User: An exposed phenylalanine sits in a glycine-rich loop of my target, a fasciclin domain-containing protein from Acetobacteraceae. How does a 64-residue minibinder meet it?

Target: MQFRRQIMIAAAATLAAPTVLRAQIAPSAQSGSIADALAADGRFGSFIEILQHSGGLATLRGAGNFTLFAPTDAGVDTIPANIRATLTPTPTNTNSSGGQDPVALAAITALHIVDGLHPIASFQAPTTMLRSRNGTMLKVDRTAENNLLVTLGDNAGPGVGGFNMPRPARVLVPVITAANGIILPIDHALLK

Starting binder: SYRDIILDQFEDFRDYMDYYSRDEFWDNLVEYLYDNGLDDYDERDLRRMFDREYREFMREYRAR

The two are predicted to dock like this:
Amino acid sequence: MQFRRQIMIAAAATLAAPTVLRAQIAPSAQSGSIADALAADGRFGSFIEILQHSGGLATLRGAGNFTLFAPTDAGVDTIPANIRATLTPTPTNTNSSGGQDPVALAAITALHIVDGLHPIASFQAPTTMLRSRNGTMLKVDRTAENNLLVTLGDNAGPGVGGFNMPRPARVLVPVITAANGIILPIDHALLK
Amino acid sequence: SYRDIILDQFEDFRDYMDYYSRDEFWDNLVEYLYDNGLDDYDERDLRRMFDREYREFMREYRAR
């Protein structure tokens, strides 16, 4: 009886240990929505604030599948300060009439969201065109170095400072898979 | 001044200095000048000024 109990305990401990370890390892970005995965990562605090103020976070919790081009905090910092002030007002000036622009918040949020699942392997060389929820086409170029570069498909307007050369955003690896979509981290915010 | 415009481009593209070549920055500057009707410069003198400012900016950029 004790001999059988020792064998059963050892076998159960072996099975339980792999099960427990897999359960502890299993909490990943895949267990929640894009909104949950974005919050759990820690690199996207500034972009989460933009999404909260625009209502985009609620959109990303909604029905359907999404692909999100998510700028890191460093990527949001590349936005010119005058534009960034309209998107992420400081706590001391949140009630200022010049601090926040809800049309700009909605436009930039929708520019970063694409409906459907677009895993990194789906971006074939040389170029994939995607339509953002803003209606603007996103041009995703796969380089010879196997990087993904995202620009706006419409290059007719001048960039920051009136210079026309594109300002691409590079997709950072690894990407994040969530229950309702994929987060493609980018090193620069997309601006129109 | 033309020097100020050259420096404005490099500041606007500070996060892209490794993405584009010096010649691409030059072509972008020339396009900007054309689009804005700025044509009262000697191209060789402007290119020397541009090359000098580019080298100085890249030295600072790469020291980061």

Expert: Binder residues Q9, F13, N28 and Y32 gather around that residue, the target's F163. Every structure and outcome here is computed, and none is measured. Positions up to 64 are the binder's, and higher numbers are the target's. Each design is compared with the parent, the best so far.

User: What does Y32W do in the second helix?

Expert: It is expected to reduce affinity. Y32 lies against G162 and F163, whereas the tryptophan design has no reliable pose. The larger ring may fit poorly so close to the loop's backbone.

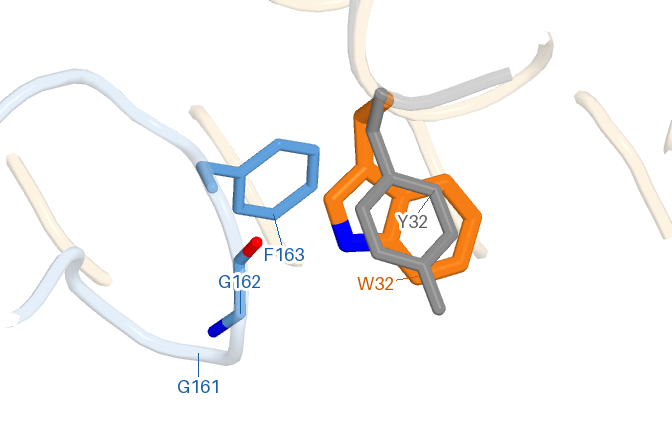
Y32W beside target G162 and F163, with the old side chain gray, the new one orange and target residues blue. Each close-up shows one of several predicted models, with close polar atoms joined by dashes; the discussion ignores those that don't recur across predictions.

User: And F25N, in the same helix?

Expert: Expect a large reduction in affinity. F25 rests on M165, and with asparagine the complex cannot be placed confidently. A small polar amide is probably poor cover for a methionine.

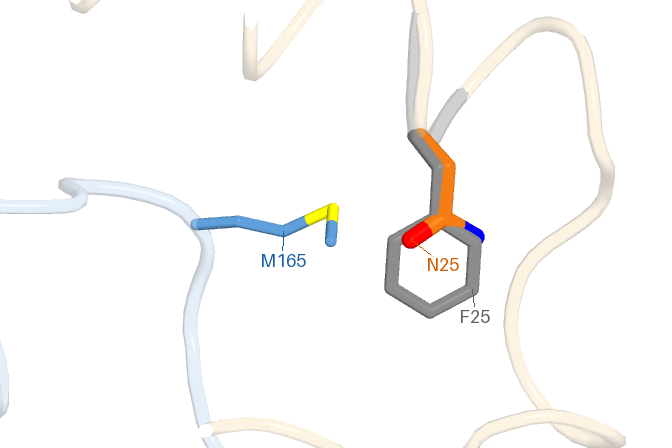
F25N next to target M165.

User: What about D12Y in the first helix?

Expert: Predicted affinity stays about the same. Aspartate touches V160; tyrosine instead reaches P80, F163, R167 and L191, and its backbone hydrogen-bonds to R167. Y16 stops packing on R167, however, which may cancel the gain. The starting design remains the parent.

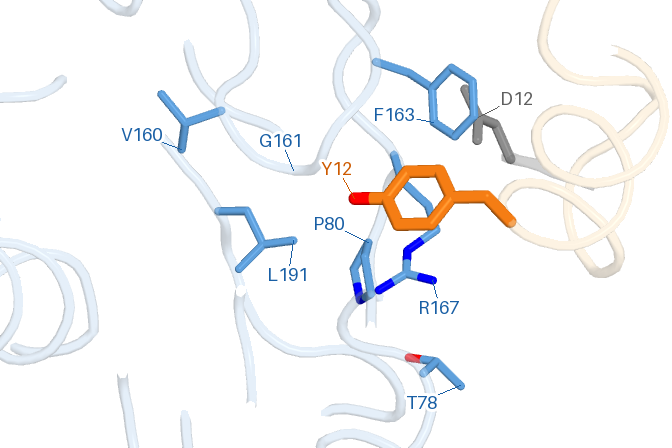
D12Y among target P80, V160, F163, R167 and L191.

User: Suppose D8M, D12E and F25Y go in together?

Expert: They are expected to enhance affinity greatly, and this becomes the parent. M8 packs against F163, which aspartate only grazed. E12 keeps V160, adds G161 and forms a salt bridge with R167, while Y25 stays on M165. Nonpolar cover and charge pairing could both help, but no single edit can be credited.

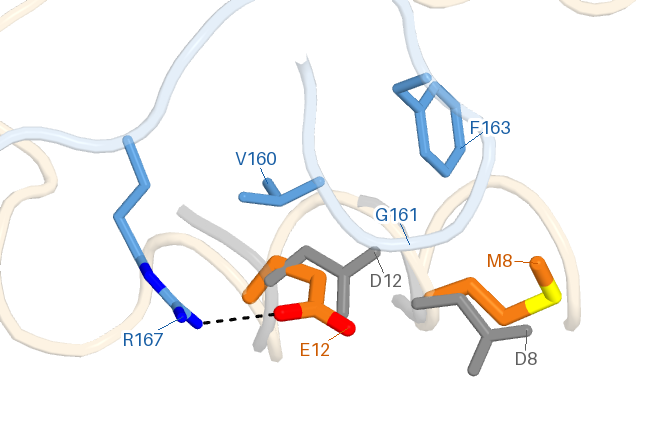
D12E and D8M with target V160, G161, F163 and R167.

User: How do F13Y, Y20K and E24R fare?

Expert: The set is expected to reduce affinity sharply, leaving no dependable pose. In the parent, F13 nestles against V160, M165, P166 and R167. Y20 covers M165 and hydrogen-bonds to the P166 backbone, and E24 just brushes M165. Adding polarity around this greasy patch may be costly, though the edits cannot be separated.

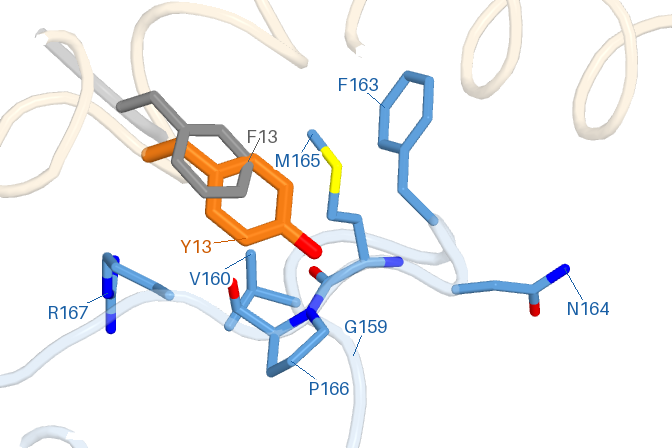
F13Y beside target V160, M165, P166 and R167.

User: What happens with M8T?

Expert: A steep drop in affinity is predicted. Methionine lies on F163, and the threonine design finds no convincing pose. Threonine is probably too short to cover the ring, and it is less comfortable in a helix.

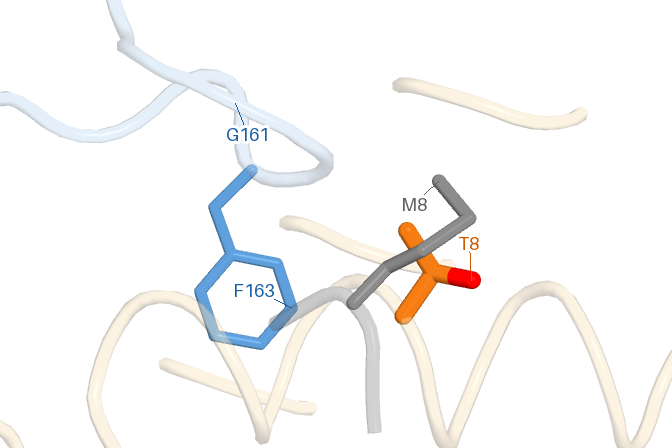
M8T near target G161 and F163.

User: And the charge reversal E12K?

Expert: This is expected to reduce affinity greatly, and the pose becomes uncertain. Glutamate pairs with R167, so lysine would plausibly trade that attraction for repulsion.

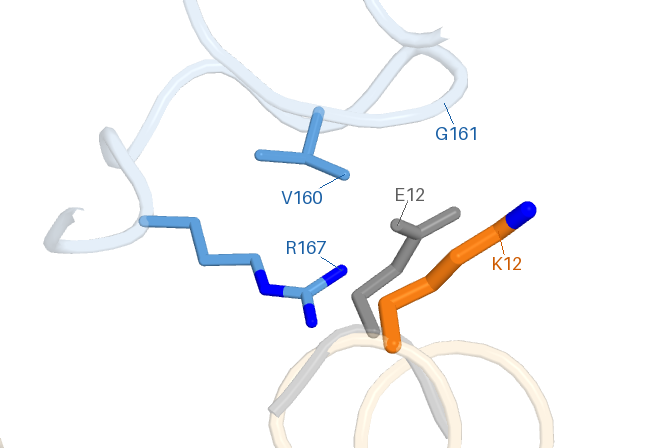
E12K with target V160, G161 and R167.

User: What about Y20K, Y61K and R62F?

Expert: Predicted affinity falls heavily, with no trustworthy pose. Y61 in the third helix only skims E145, and R62 has no steady partner. Losing Y20's ring and hydroxyl beside M165 and P166 is therefore the likeliest cause, but that edit is not isolated.

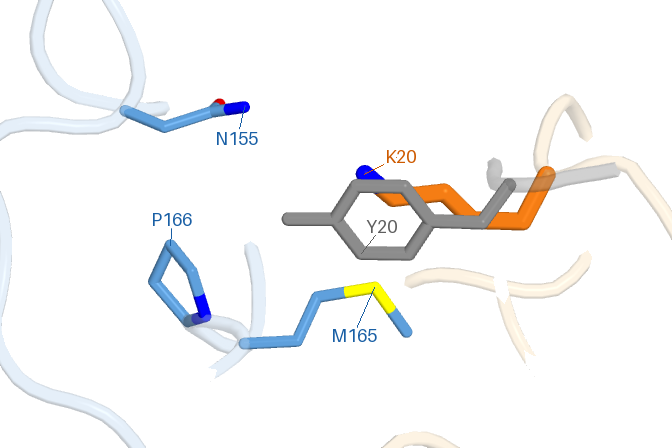
Y20K near target N155, M165 and P166.

User: And Y16F, Y25N and N28Q?

Expert: Together they are expected to reduce affinity severely, and no pose is well supported. Y16F removes a hydroxyl from a residue that hydrogen-bonds to D187 and H188. N28Q lengthens a side chain that bonds to the M165 backbone. Y25N takes a ring off M165, which may suffice, given the earlier asparagine result there.

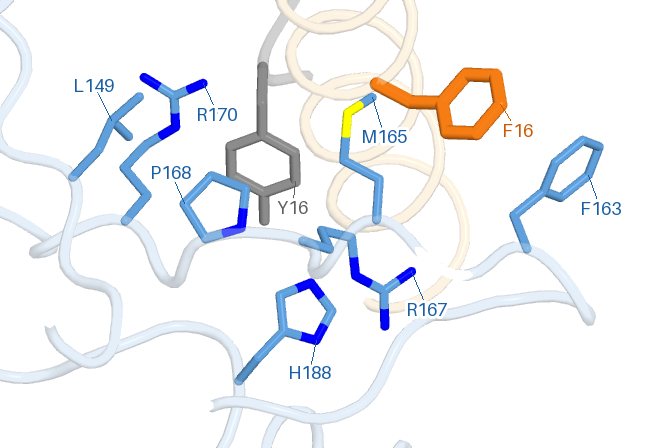
Y16F among target L149, R167, P168, R170 and H188.

User: What does E24T do?

Expert: It is expected to reduce affinity greatly, leaving the pose unresolved. E24 hardly meets M165, so contacts do not explain this. Threonine might unsettle the second helix.

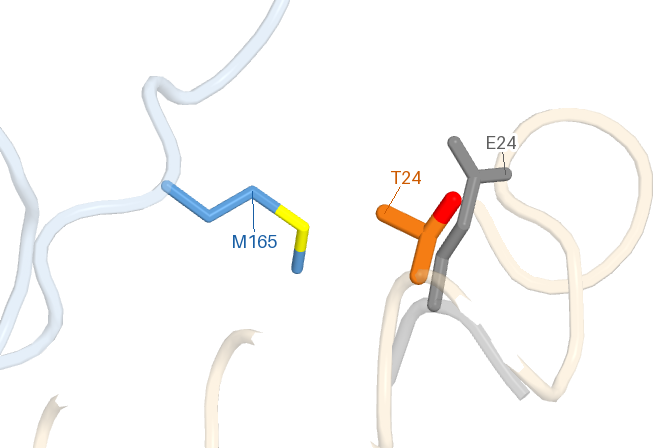
E24T near target M165.

User: How about Y16V, in the loop after the first helix?

Expert: Valine is expected to enhance affinity, making this the new parent. It keeps the packing on L149, R167 and P168 but gives up R170, D187 and H188, hydrogen bonds included. Nearby, D18 gains a hydrogen bond to T143 and eases its charge conflict with E145, although D15 nears the like-charged D187 and E12 loses its salt bridge. The smaller residue may let the loop settle better.

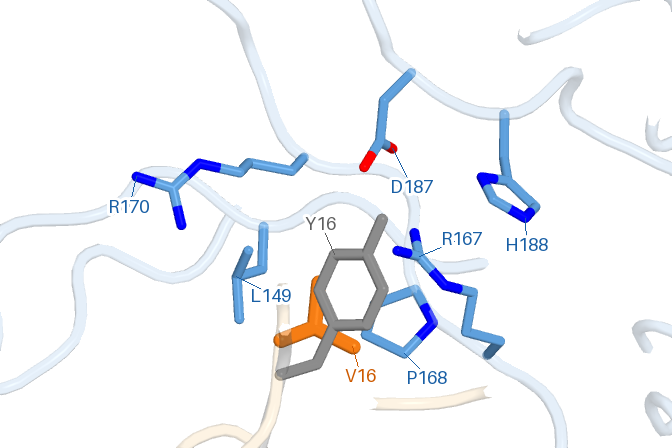
Y16V with target L149, R167, P168, R170, D187 and H188.

User: What of M8I, E12M and F13I?

Expert: A large loss of affinity is expected, with no credible pose. The parent's residues cover F163, V160, G161 and the stretch from M165 to P168. All the replacements are nonpolar, so shape may be at fault, perhaps the branched isoleucines, but the blame cannot be assigned.

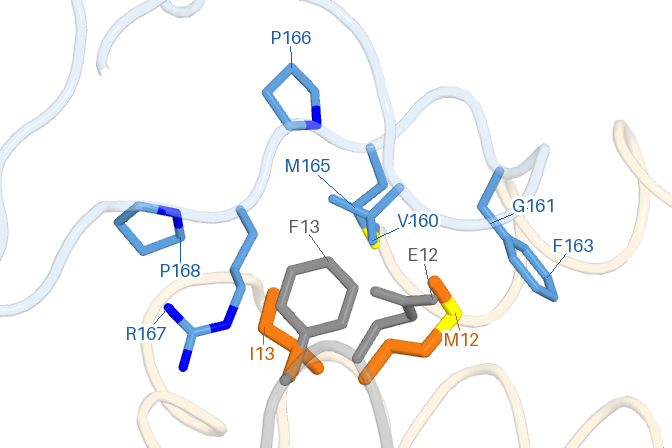
F13I and E12M against target V160, F163, M165, P166, R167 and P168.

User: And Y25M?

Expert: It is expected to leave affinity essentially unchanged, so the parent stays. Methionine makes only faint contact with M165, where tyrosine packs, and I5 slips off F163. Since asparagine fares so differently, nonpolar bulk seems to count more here than a ring does.

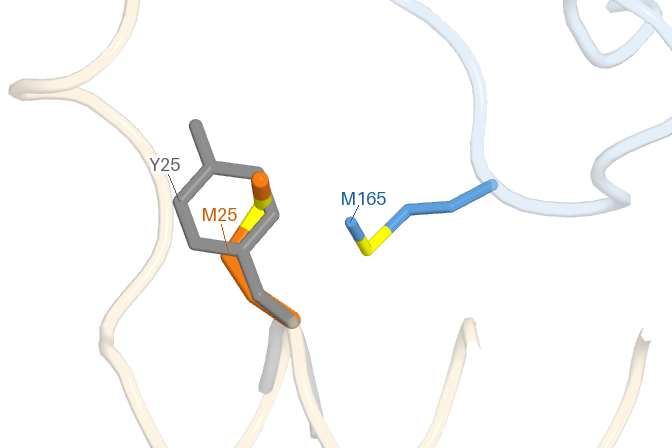
Y25M beside target M165.

User: What does E12L do?

Expert: It is expected to enhance affinity, and it is carried forward. Leucine keeps V160 and the backbone hydrogen bond to R167 and exchanges G161 for F163, while I5 loses touch with F163. Glutamate has no salt bridge left in this parent, so a compact nonpolar side chain probably suits the spot better.

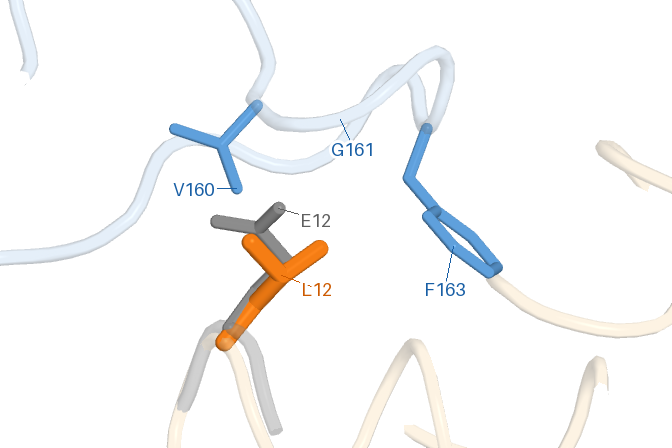
E12L with target V160, G161 and F163.

User: And Q9V?

Expert: Predicted affinity is much reduced. Valine touches F163 as glutamine does, but the second helix loses N28's hydrogen bond to the M165 backbone and the contacts of E31 and D35 with N164. Glutamine may help hold the target loop in register.

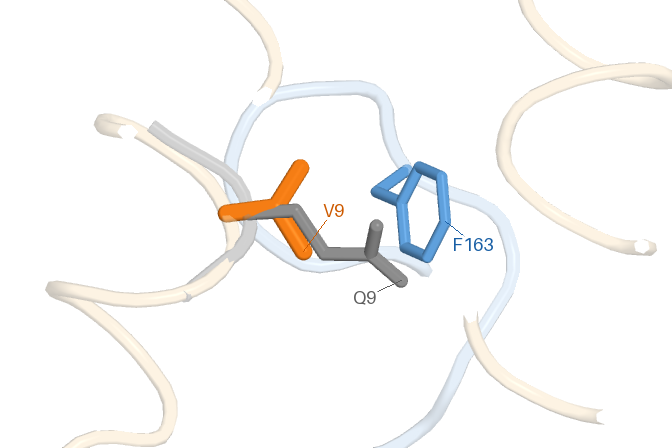
Q9V against target F163.

User: What if V16Y restores the tyrosine?

Expert: That is expected to reduce affinity, so valine stays. Tyrosine keeps valine's partners, adds R170 and hydrogen-bonds to D187 and H188, and D15 moves clear of D187. These apparent gains do not explain the outcome, but it agrees with the earlier comparison at this position.

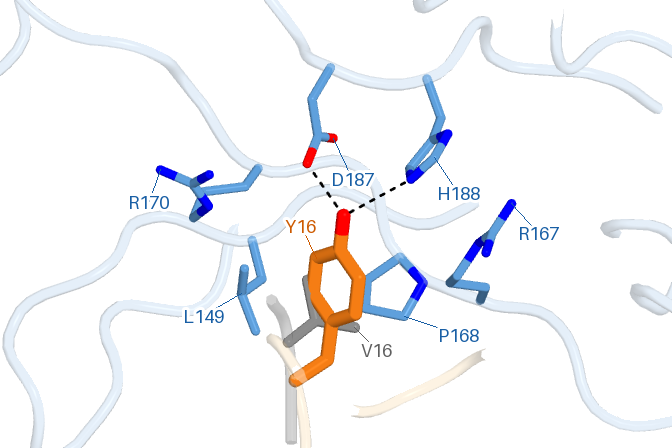
V16Y among target L149, R167, P168, R170, D187 and H188.

User: How does N28H fare?

Expert: Expect it to reduce affinity strongly. Asparagine packs on F163 and M165 and hydrogen-bonds to the M165 backbone. Histidine retains only the M165 packing, and Y19 loses D141. The ring probably cannot reproduce the small amide's geometry.

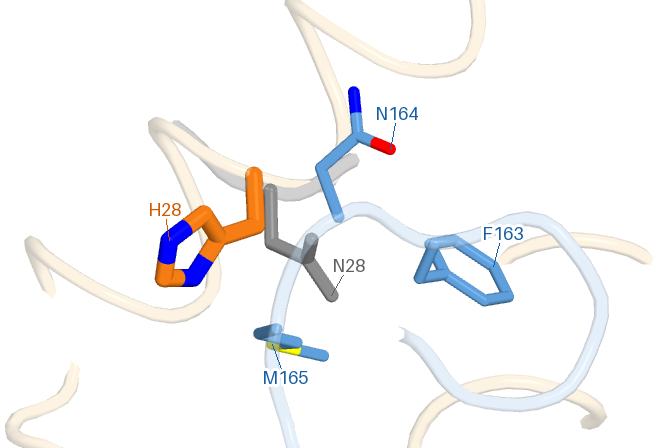
N28H near target F163, N164 and M165.

User: And Y20L, E24P and Y32W?

Expert: The combination is expected to reduce affinity greatly and gives no reliable pose. Leucine cannot make Y20's hydrogen bond to P166, proline may distort the second helix, and tryptophan beside G162 and F163 is already unfavorable alone in the starting design. Any of them could contribute.

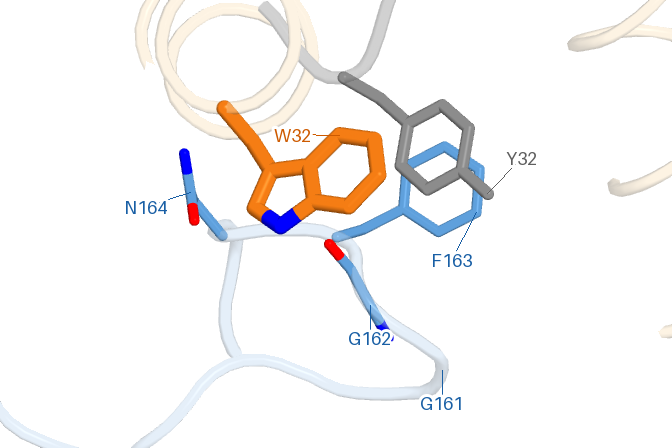
Y32W beside target G162, F163 and N164.

User: Which design comes out best overall?

Expert: The one carrying D8M, D12L, Y16V and F25Y relative to the start. It is expected to enhance affinity greatly, and its interface is modelled with confidence.

Final binder: SYRDIILMQFELFRDVMDYYSRDEYWDNLVEYLYDNGLDDYDERDLRRMFDREYREFMREYRAR

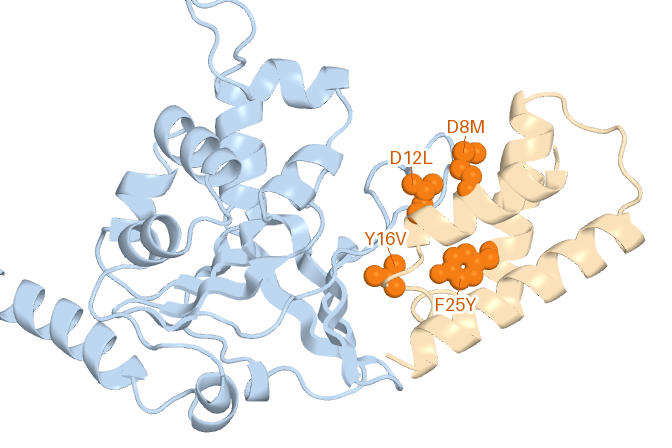
The final complex, with the target pale blue, the binder pale orange and side chains that differ from the start as orange spheres.

User: So what does this target want from a binder?

Expert: The predictions favor a close wrap around the target loop from V160 to P168. Methionine at binder position 8, leucine at 12 and tyrosine at 32 cover F163, while valine at 16 meets L149, R167 and P168. Position 25 takes a sizeable nonpolar side chain near M165, whether phenylalanine, tyrosine or methionine. F13 and Y20 also look central, though they change only alongside other edits.

Polar residues appear to set the register. The models favor keeping Q9 on F163 and N28 bonded to the M165 backbone, with E31 and D35 reaching N164 and Y19 bonding to K139 and T151.

They disfavor lysine at 12 near R167, threonine at 8 or 24, valine at 9, asparagine at 25, and larger rings at 16, 28 or 32. On this loop, a snug fit appears to count for more than added contacts.